# Nanobody edits against an ABM domain-containing protein

The target was an ABM domain-containing protein from Gammaproteobacteria. Its site comprised a helical stretch, a neighboring strand and the C-terminal tail.

Target: MSNQVFNTVKVQAAPGCSDELGKQLQKIVDTLRELPGCDSYMVDRCPEDDTRWTVSAHWQSEAAMQAHFNCPEVQGFIGLIDSRLANAVDFNSFPIV

Starting nanobody: QVQLVETGGGLVQPGGSLRLSCAASGFTFGFSAMGWARQVPGKGLEWVSYIFLGIPLDYQSSVKGRFTISRDNAKSTVYLQMNSLKPEDTAVYYCARGRGRFTVDLDPDEFDYWGQGTQVTVSS

A model of the two together, with the target as the first chain:
Amino acid sequence: MSNQVFNTVKVQAAPGCSDELGKQLQKIVDTLRELPGCDSYMVDRCPEDDTRWTVSAHWQSEAAMQAHFNCPEVQGFIGLIDSRLANAVDFNSFPIV
Amino acid sequence: QVQLVETGGGLVQPGGSLRLSCAASGFTFGFSAMGWARQVPGKGLEWVSYIFLGIPLDYQSSVKGRFTISRDNAKSTVYLQMNSLKPEDTAVYYCARGRGRFTVDLDPDEFDYWGQGTQVTVSS
Repeated sequence: MSNQVFNTVKVQAAPGCSDELGKQLQKIVDTLRELPGCDSYMVDRCPEDDTRWTVSAHWQSEAAMQAHFNCPEVQGFIGLIDSRLANAVDFNSFPIV
Repeated sequence: QVQLVETGGGLVQPGGSLRLSCAASGFTFGFSAMGWARQVPGKGLEWVSYIFLGIPLDYQSSVKGRFTISRDNAKSTVYLQMNSLKPEDTAVYYCARGRGRFTVDLDPDEFDYWGQGTQVTVSS
């Protein structure tokens, strides 16, 4: 609880694409959740703006979190822009290494 | 304090190769977008290549197929492998850090820290 290691991915849906974006985010997260050291990986729709999504993950260690950034499955988030489902993807982490 | 230090520049003949390195410190390297830009004599600054999460995202059309961007998160280092060098590749090459944001249109203003640069000269 007190030692938080986490990352977020904030995603802005393209016009008319938010429902489909959410489905694709869940598919990506279902795969990533199985990676070593992952405590949780969740997809949440912003209650104030239903075109915005936040993906959150918590990790047992910094090493586990950093290792997952090298997995090909993380490329799925970038692919949302190529497929025109998202206009922006913004990655953050804590702690900042 | 954020630091970006480029190395590996020098004088090379046309058709030659160089590998630039950018040692980074003072921030979360593995999550940051990283890029290379160059200042060609008599021209403004132009971006060359951009990498995010180990994935090369784009290359300037004039270097595509000749240059390869890569990163080594364990060493906090970004590389630019430059092959088949041409005189028009002569420039000061800068390493830059991005904010971890990826959009449809890459904008050089998305980079907030720049290195001091390393000179690459391609000449007979």

Nothing was measured: all structures and binding effects were model predictions. Numbering ran sequentially along each chain.

Initially, CDR1 touched target F69, the strand and the tail, while CDR2 met a largely hydrophobic surface around target I78 and F91. CDR3 paired with the strand's backbone.

## Candidate 1: F31L/I55R

F31L/I55R was predicted to bind worse than the start, which remained the current lead. In CDR1, leucine retained phenylalanine's contacts, including target F69 and F91. In CDR2, arginine exchanged packing against target Q75 for contact with I78 and a salt bridge to D82, while binder L53 left target F69. The new charge pair apparently offered too little compensation.

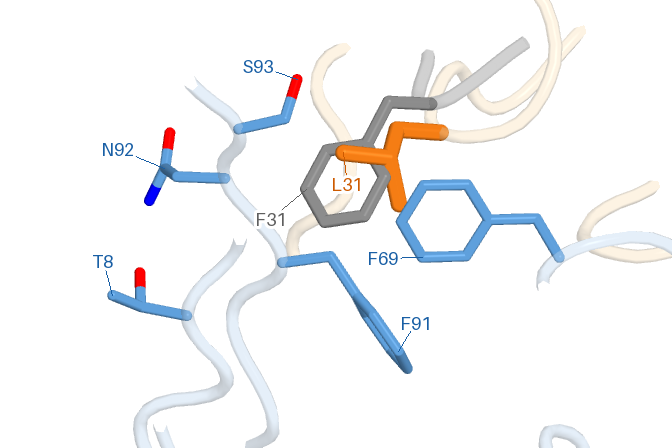
F31L, with the old side chain gray, the new orange, and target residues including F69, F91 and N92 blue. Each close-up shows one of several predicted models, with close polar atoms joined by dashes; some don't hold up in repeat predictions, and the text doesn't count them.

## Candidate 2: I55N/T103F

I55N/T103F gave a predicted loss. Binder I55 had touched target Q75, and CDR3's T103 had touched target A88. One site became polar and the other bulkier, but the complex could not be modelled reliably, leaving the cause open.

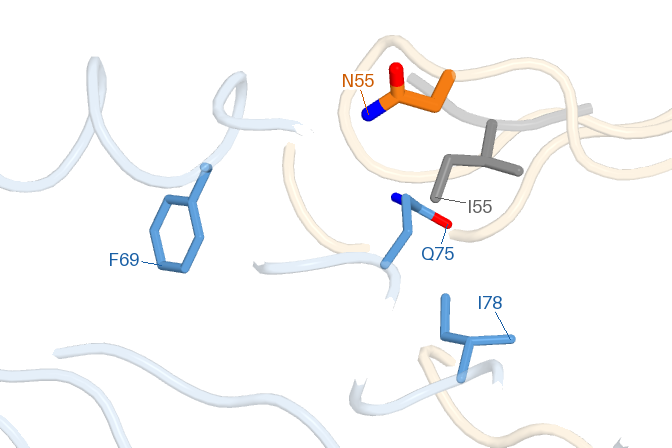
I55N beside target F69, Q75 and I78.

## Candidate 3: G30L/F31L

Predicted affinity rose with G30L/F31L, which became the current lead. Where glycine had made no lasting contact, binder L30 reached target Q66, F69 and V97. Binder L31 exchanged target S93 for packing and a backbone hydrogen bond with V97. Together, the CDR1 leucines plausibly covered hydrophobic surface and secured the tail.

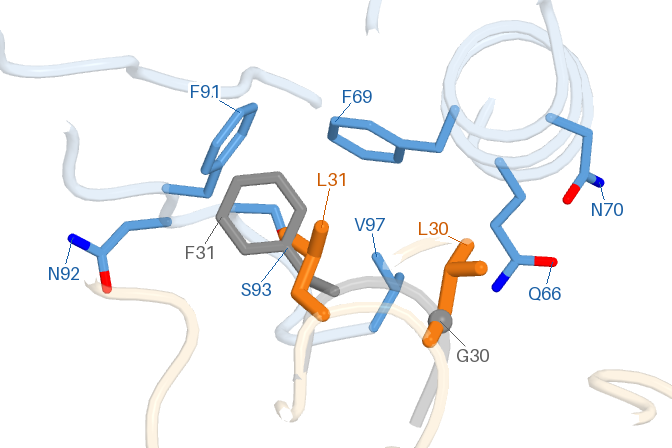
G30L/F31L among target Q66, F69, F91 and V97.

## Candidate 4: L31I/G100T

L31I/G100T was expected to hurt binding greatly. In CDR3, threonine kept glycine's backbone bond to target F91 and added packing and further hydrogen bonding there. Binder I31, however, lost target F91 and V97, including the bond to the tail. Isoleucine branches nearer the backbone than leucine and may have fitted poorly.

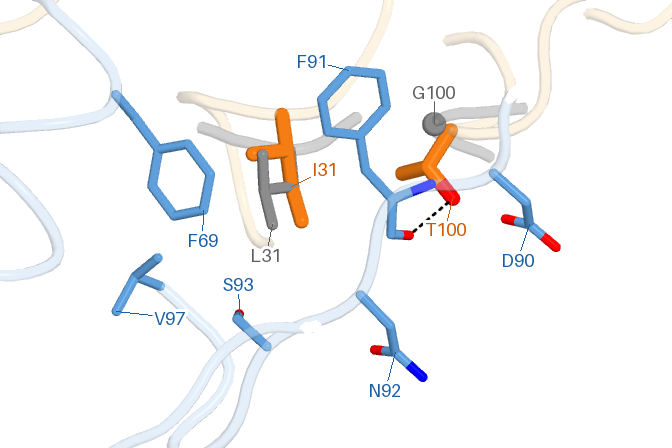
L31I/G100T with target F69, F91, N92 and V97.

## Candidate 5: T103Y/V104F

T103Y/V104F brought a large predicted loss. Tyrosine rested against target A88, which threonine had only grazed. Phenylalanine gave up valine's packing and backbone hydrogen bond with target N87, suggesting that aromatic bulk disturbed this end of CDR3's strand pairing.

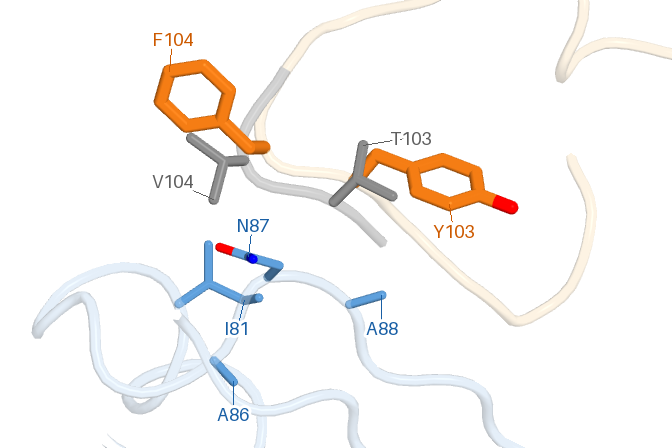
T103Y/V104F near target I81, N87 and A88.

## Candidate 6: L31I/F102W

Predicted affinity fell steeply with L31I/F102W. Binder L31 and F102 had bonded to the backbone of target V97 and V89, respectively. Altered branching and a larger ring could have strained these anchors, but no dependable binding arrangement emerged to show this.

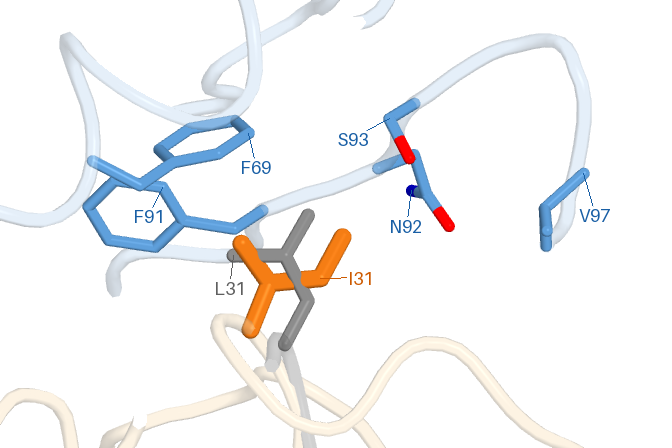
L31I beside target F69, F91 and V97.

## Candidate 7: L30I/T103A

L30I/T103A was predicted to diminish binding. Binder I30 kept target F69 but traded Q66 and V97 for N70, and binder T28 lost target I96. Alanine settled against target A88 and CDR2 gained packing, apparently without offsetting the reduced contact with the tail.

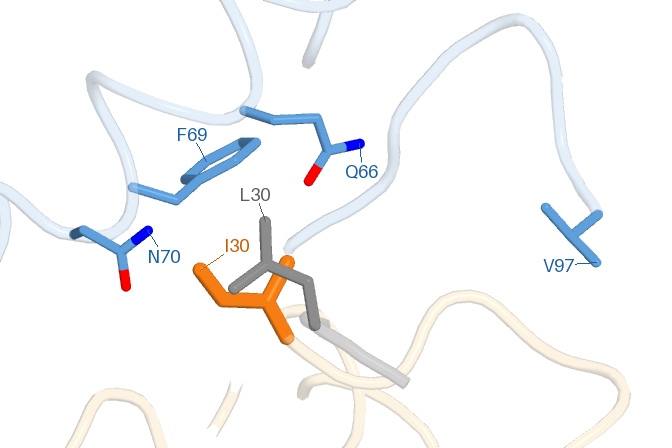
L30I with target Q66, F69, N70 and V97.

## Candidate 8: G100R/F102H

G100R/F102H was predicted to boost binding, and both edits joined the current lead. Arginine's long side chain added a hydrogen bond to the backbone of target V97. Histidine's smaller ring lay against target I78 and I81, whereas phenylalanine had touched F91. Both CDR3 positions kept their strand pairing, and either edit could have contributed.

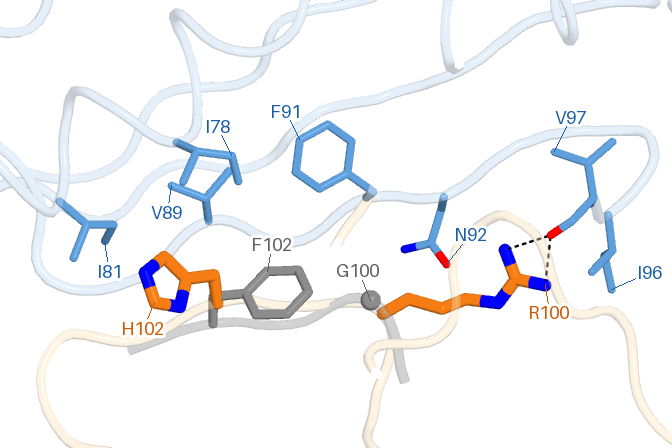
G100R/F102H among target I78, I81, F91 and V97.

## Candidate 9: F52L/I55S

F52L/I55S was predicted to bind much worse. In CDR2, leucine preserved packing with target I78 and F91, while serine replaced isoleucine's packing against target Q75 with hydrogen bonds. Binder R100 lost its backbone bond to target F91. The new polar contacts may have been a poor exchange for nonpolar coverage and strand pairing.

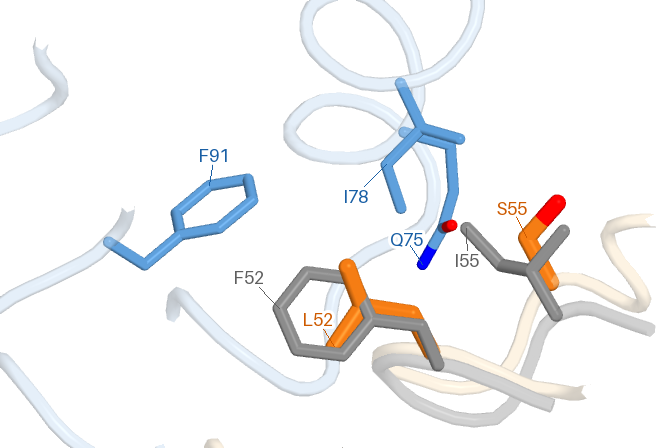
F52L/I55S beside target Q75, I78 and F91.

## Candidate 10: L30F/I55T

For L30F/I55T, predicted affinity fell sharply. Threonine kept isoleucine's partners and added a hydrogen bond to target Q75. Binder F30 lost target V97, while binder T28 and L31 lost target I96 and F91, respectively. The rigid ring may have displaced CDR1.

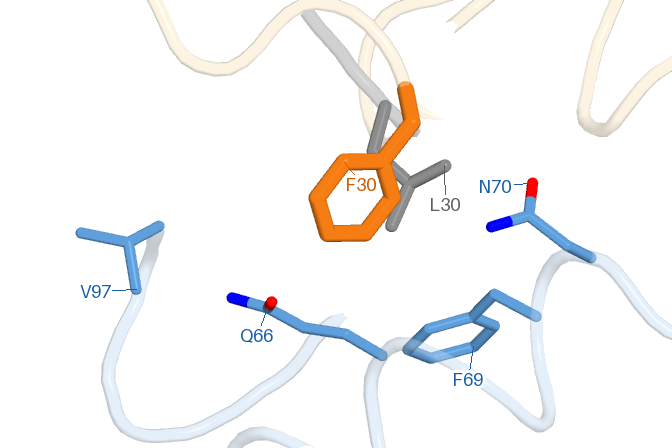
L30F near target Q66, F69 and V97.

## Candidate 11: F52L/H102I

F52L/H102I produced a large predicted loss. Binder L52 lost target I78, and binder I102 lost target I81 while retaining the backbone bond to V89. Binder L57 and V104 picked up those helix residues, so the contacts did not readily explain the outcome.

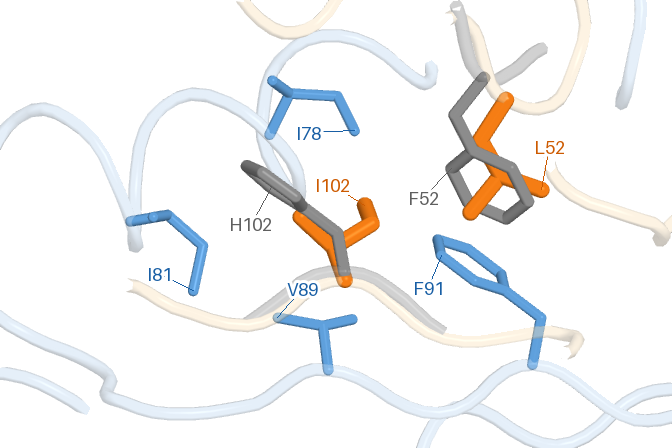
F52L/H102I with target I78, I81, V89 and F91.

## Candidate 12: L30H/L53E

L30H/L53E was expected to hurt binding severely. Both leucines had touched target F69, and CDR2's L53 had also met target F91. Burying polar or charged groups against these rings would probably be costly, although the candidate could not be placed with confidence.

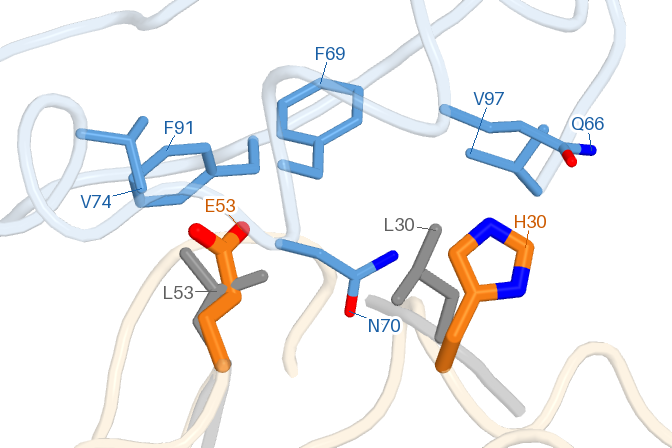
L30H/L53E overlaid on the current lead's pose, near target F69, F91 and V97.

## Candidate 13: R100G/R101K

R100G/R101K was predicted to diminish binding greatly. Glycine removed arginine's hydrogen bond to target V97, and binder L30 also lost that residue. Lysine maintained CDR3's contact with target D90. A looser tail was one possible cause, but the edits' effects could not be separated.

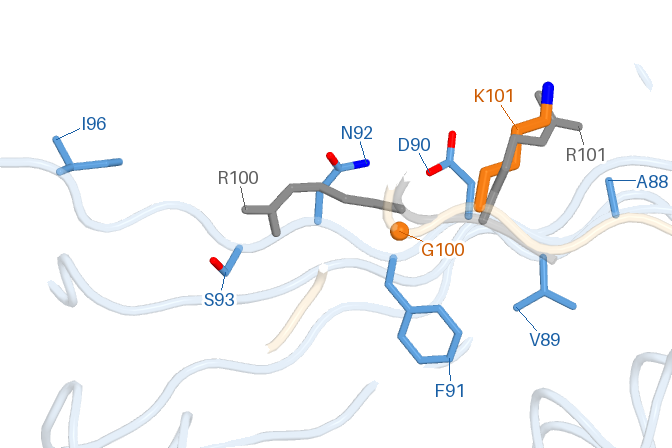
R100G/R101K beside target D90, F91 and I96.

## Candidate 14: I55H/V104Q

With I55H/V104Q, the predicted loss was large. Binder I55 had rested against target Q75 and I78, and binder V104 had paired with target N87. Both edits replaced aliphatic groups with more polar ones, but the modelled complex was too uncertain to interpret.

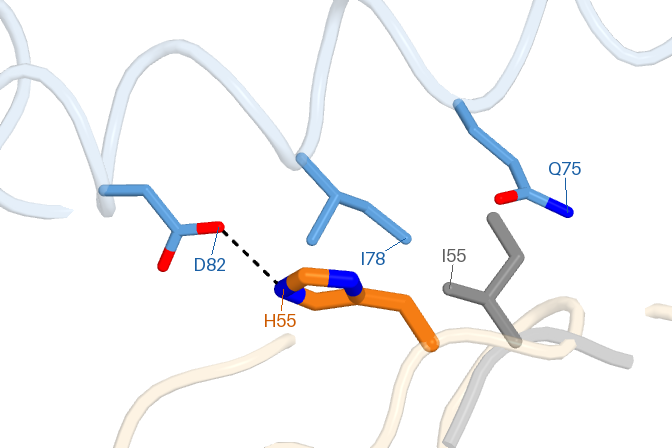
I55H near target Q75, I78 and D82.

## Candidate 15: F52L/R100G

F52L/R100G gave a predicted gain and became the current lead. Leucine retained target I78 and F91. Glycine lost the bond to target V97 but kept the backbone pairing with F91, and binder L31 regained target N92. These modest shifts did not clearly explain the gain. Each edit had earlier accompanied large predicted losses, suggesting that their partner edits or those combinations were responsible.

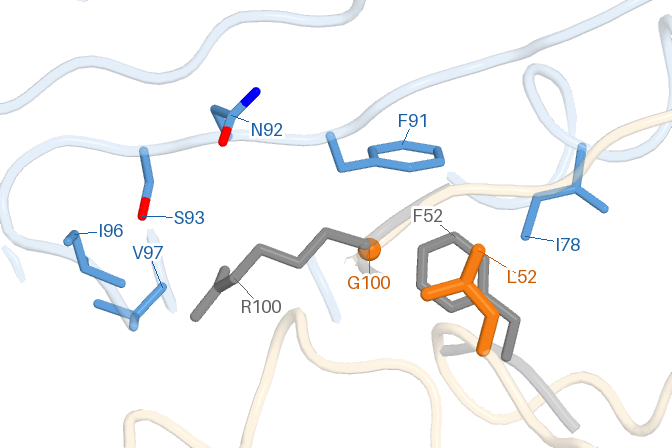
F52L/R100G among target I78, F91, N92 and V97.

## Candidate 16: R99T/H102I

R99T/H102I was predicted to bind far worse and was not retained. In CDR3, threonine lost arginine's salt bridge to target D90, and binder R101's bridge also vanished. Isoleucine kept the backbone bond to target V89 but lost I78 and I81, while binder L31 lost its bond to target V97. Both charge pairing and packing plausibly mattered.

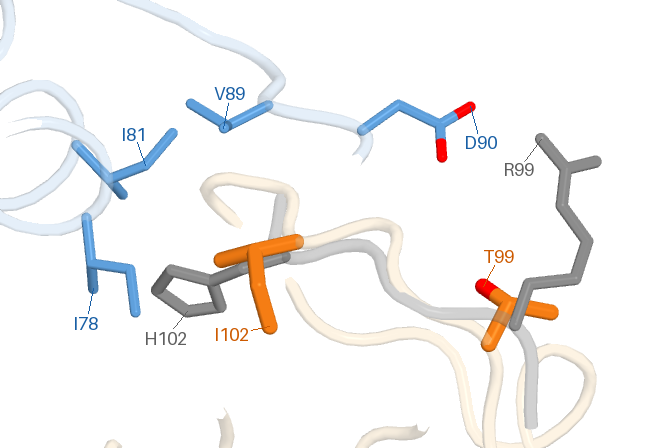
R99T/H102I with target I78, I81, V89 and D90.

## The design carrying G30L/F31L/F52L/F102H

Candidate 15 was the best overall and was predicted to bind far better than the start, with a confidently modelled interface.

Final nanobody: QVQLVETGGGLVQPGGSLRLSCAASGFTFLLSAMGWARQVPGKGLEWVSYILLGIPLDYQSSVKGRFTISRDNAKSTVYLQMNSLKPEDTAVYYCARGRGRHTVDLDPDEFDYWGQGTQVTVSS

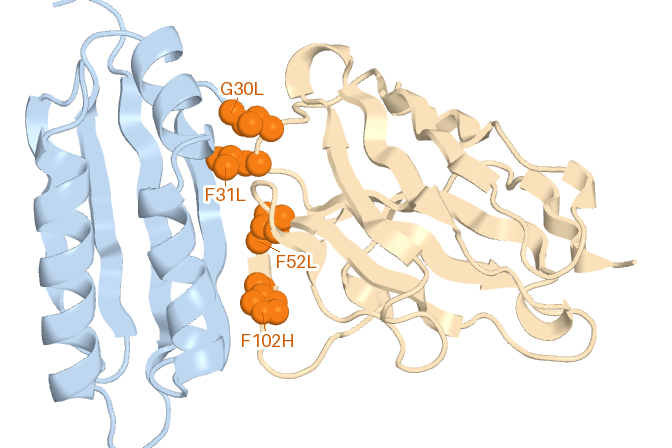
The final complex, with the target pale blue, the binder pale orange and the G30L/F31L/F52L/F102H side chains as orange spheres.

The predictions favored leucines at binder positions 30 and 31, spanning target F69 and V97, and aliphatic residues at binder 52, 53 and 55 over target I78 and F91. In CDR3, they favored backbone pairing through G100, H102 and V104, with the histidine against the target helix and binder R99 and R101 beside target D90.

Because edits came in pairs, individual preferences remained inferences. The predictions disfavored designs that replaced the CDR1 leucines, put polar or charged residues at binder 53 or 55, placed isoleucine or tryptophan at 102, added aromatics at 103 and 104, or replaced R99 or R101. They favored preserving tail packing and strand pairing over adding polar contacts at their expense.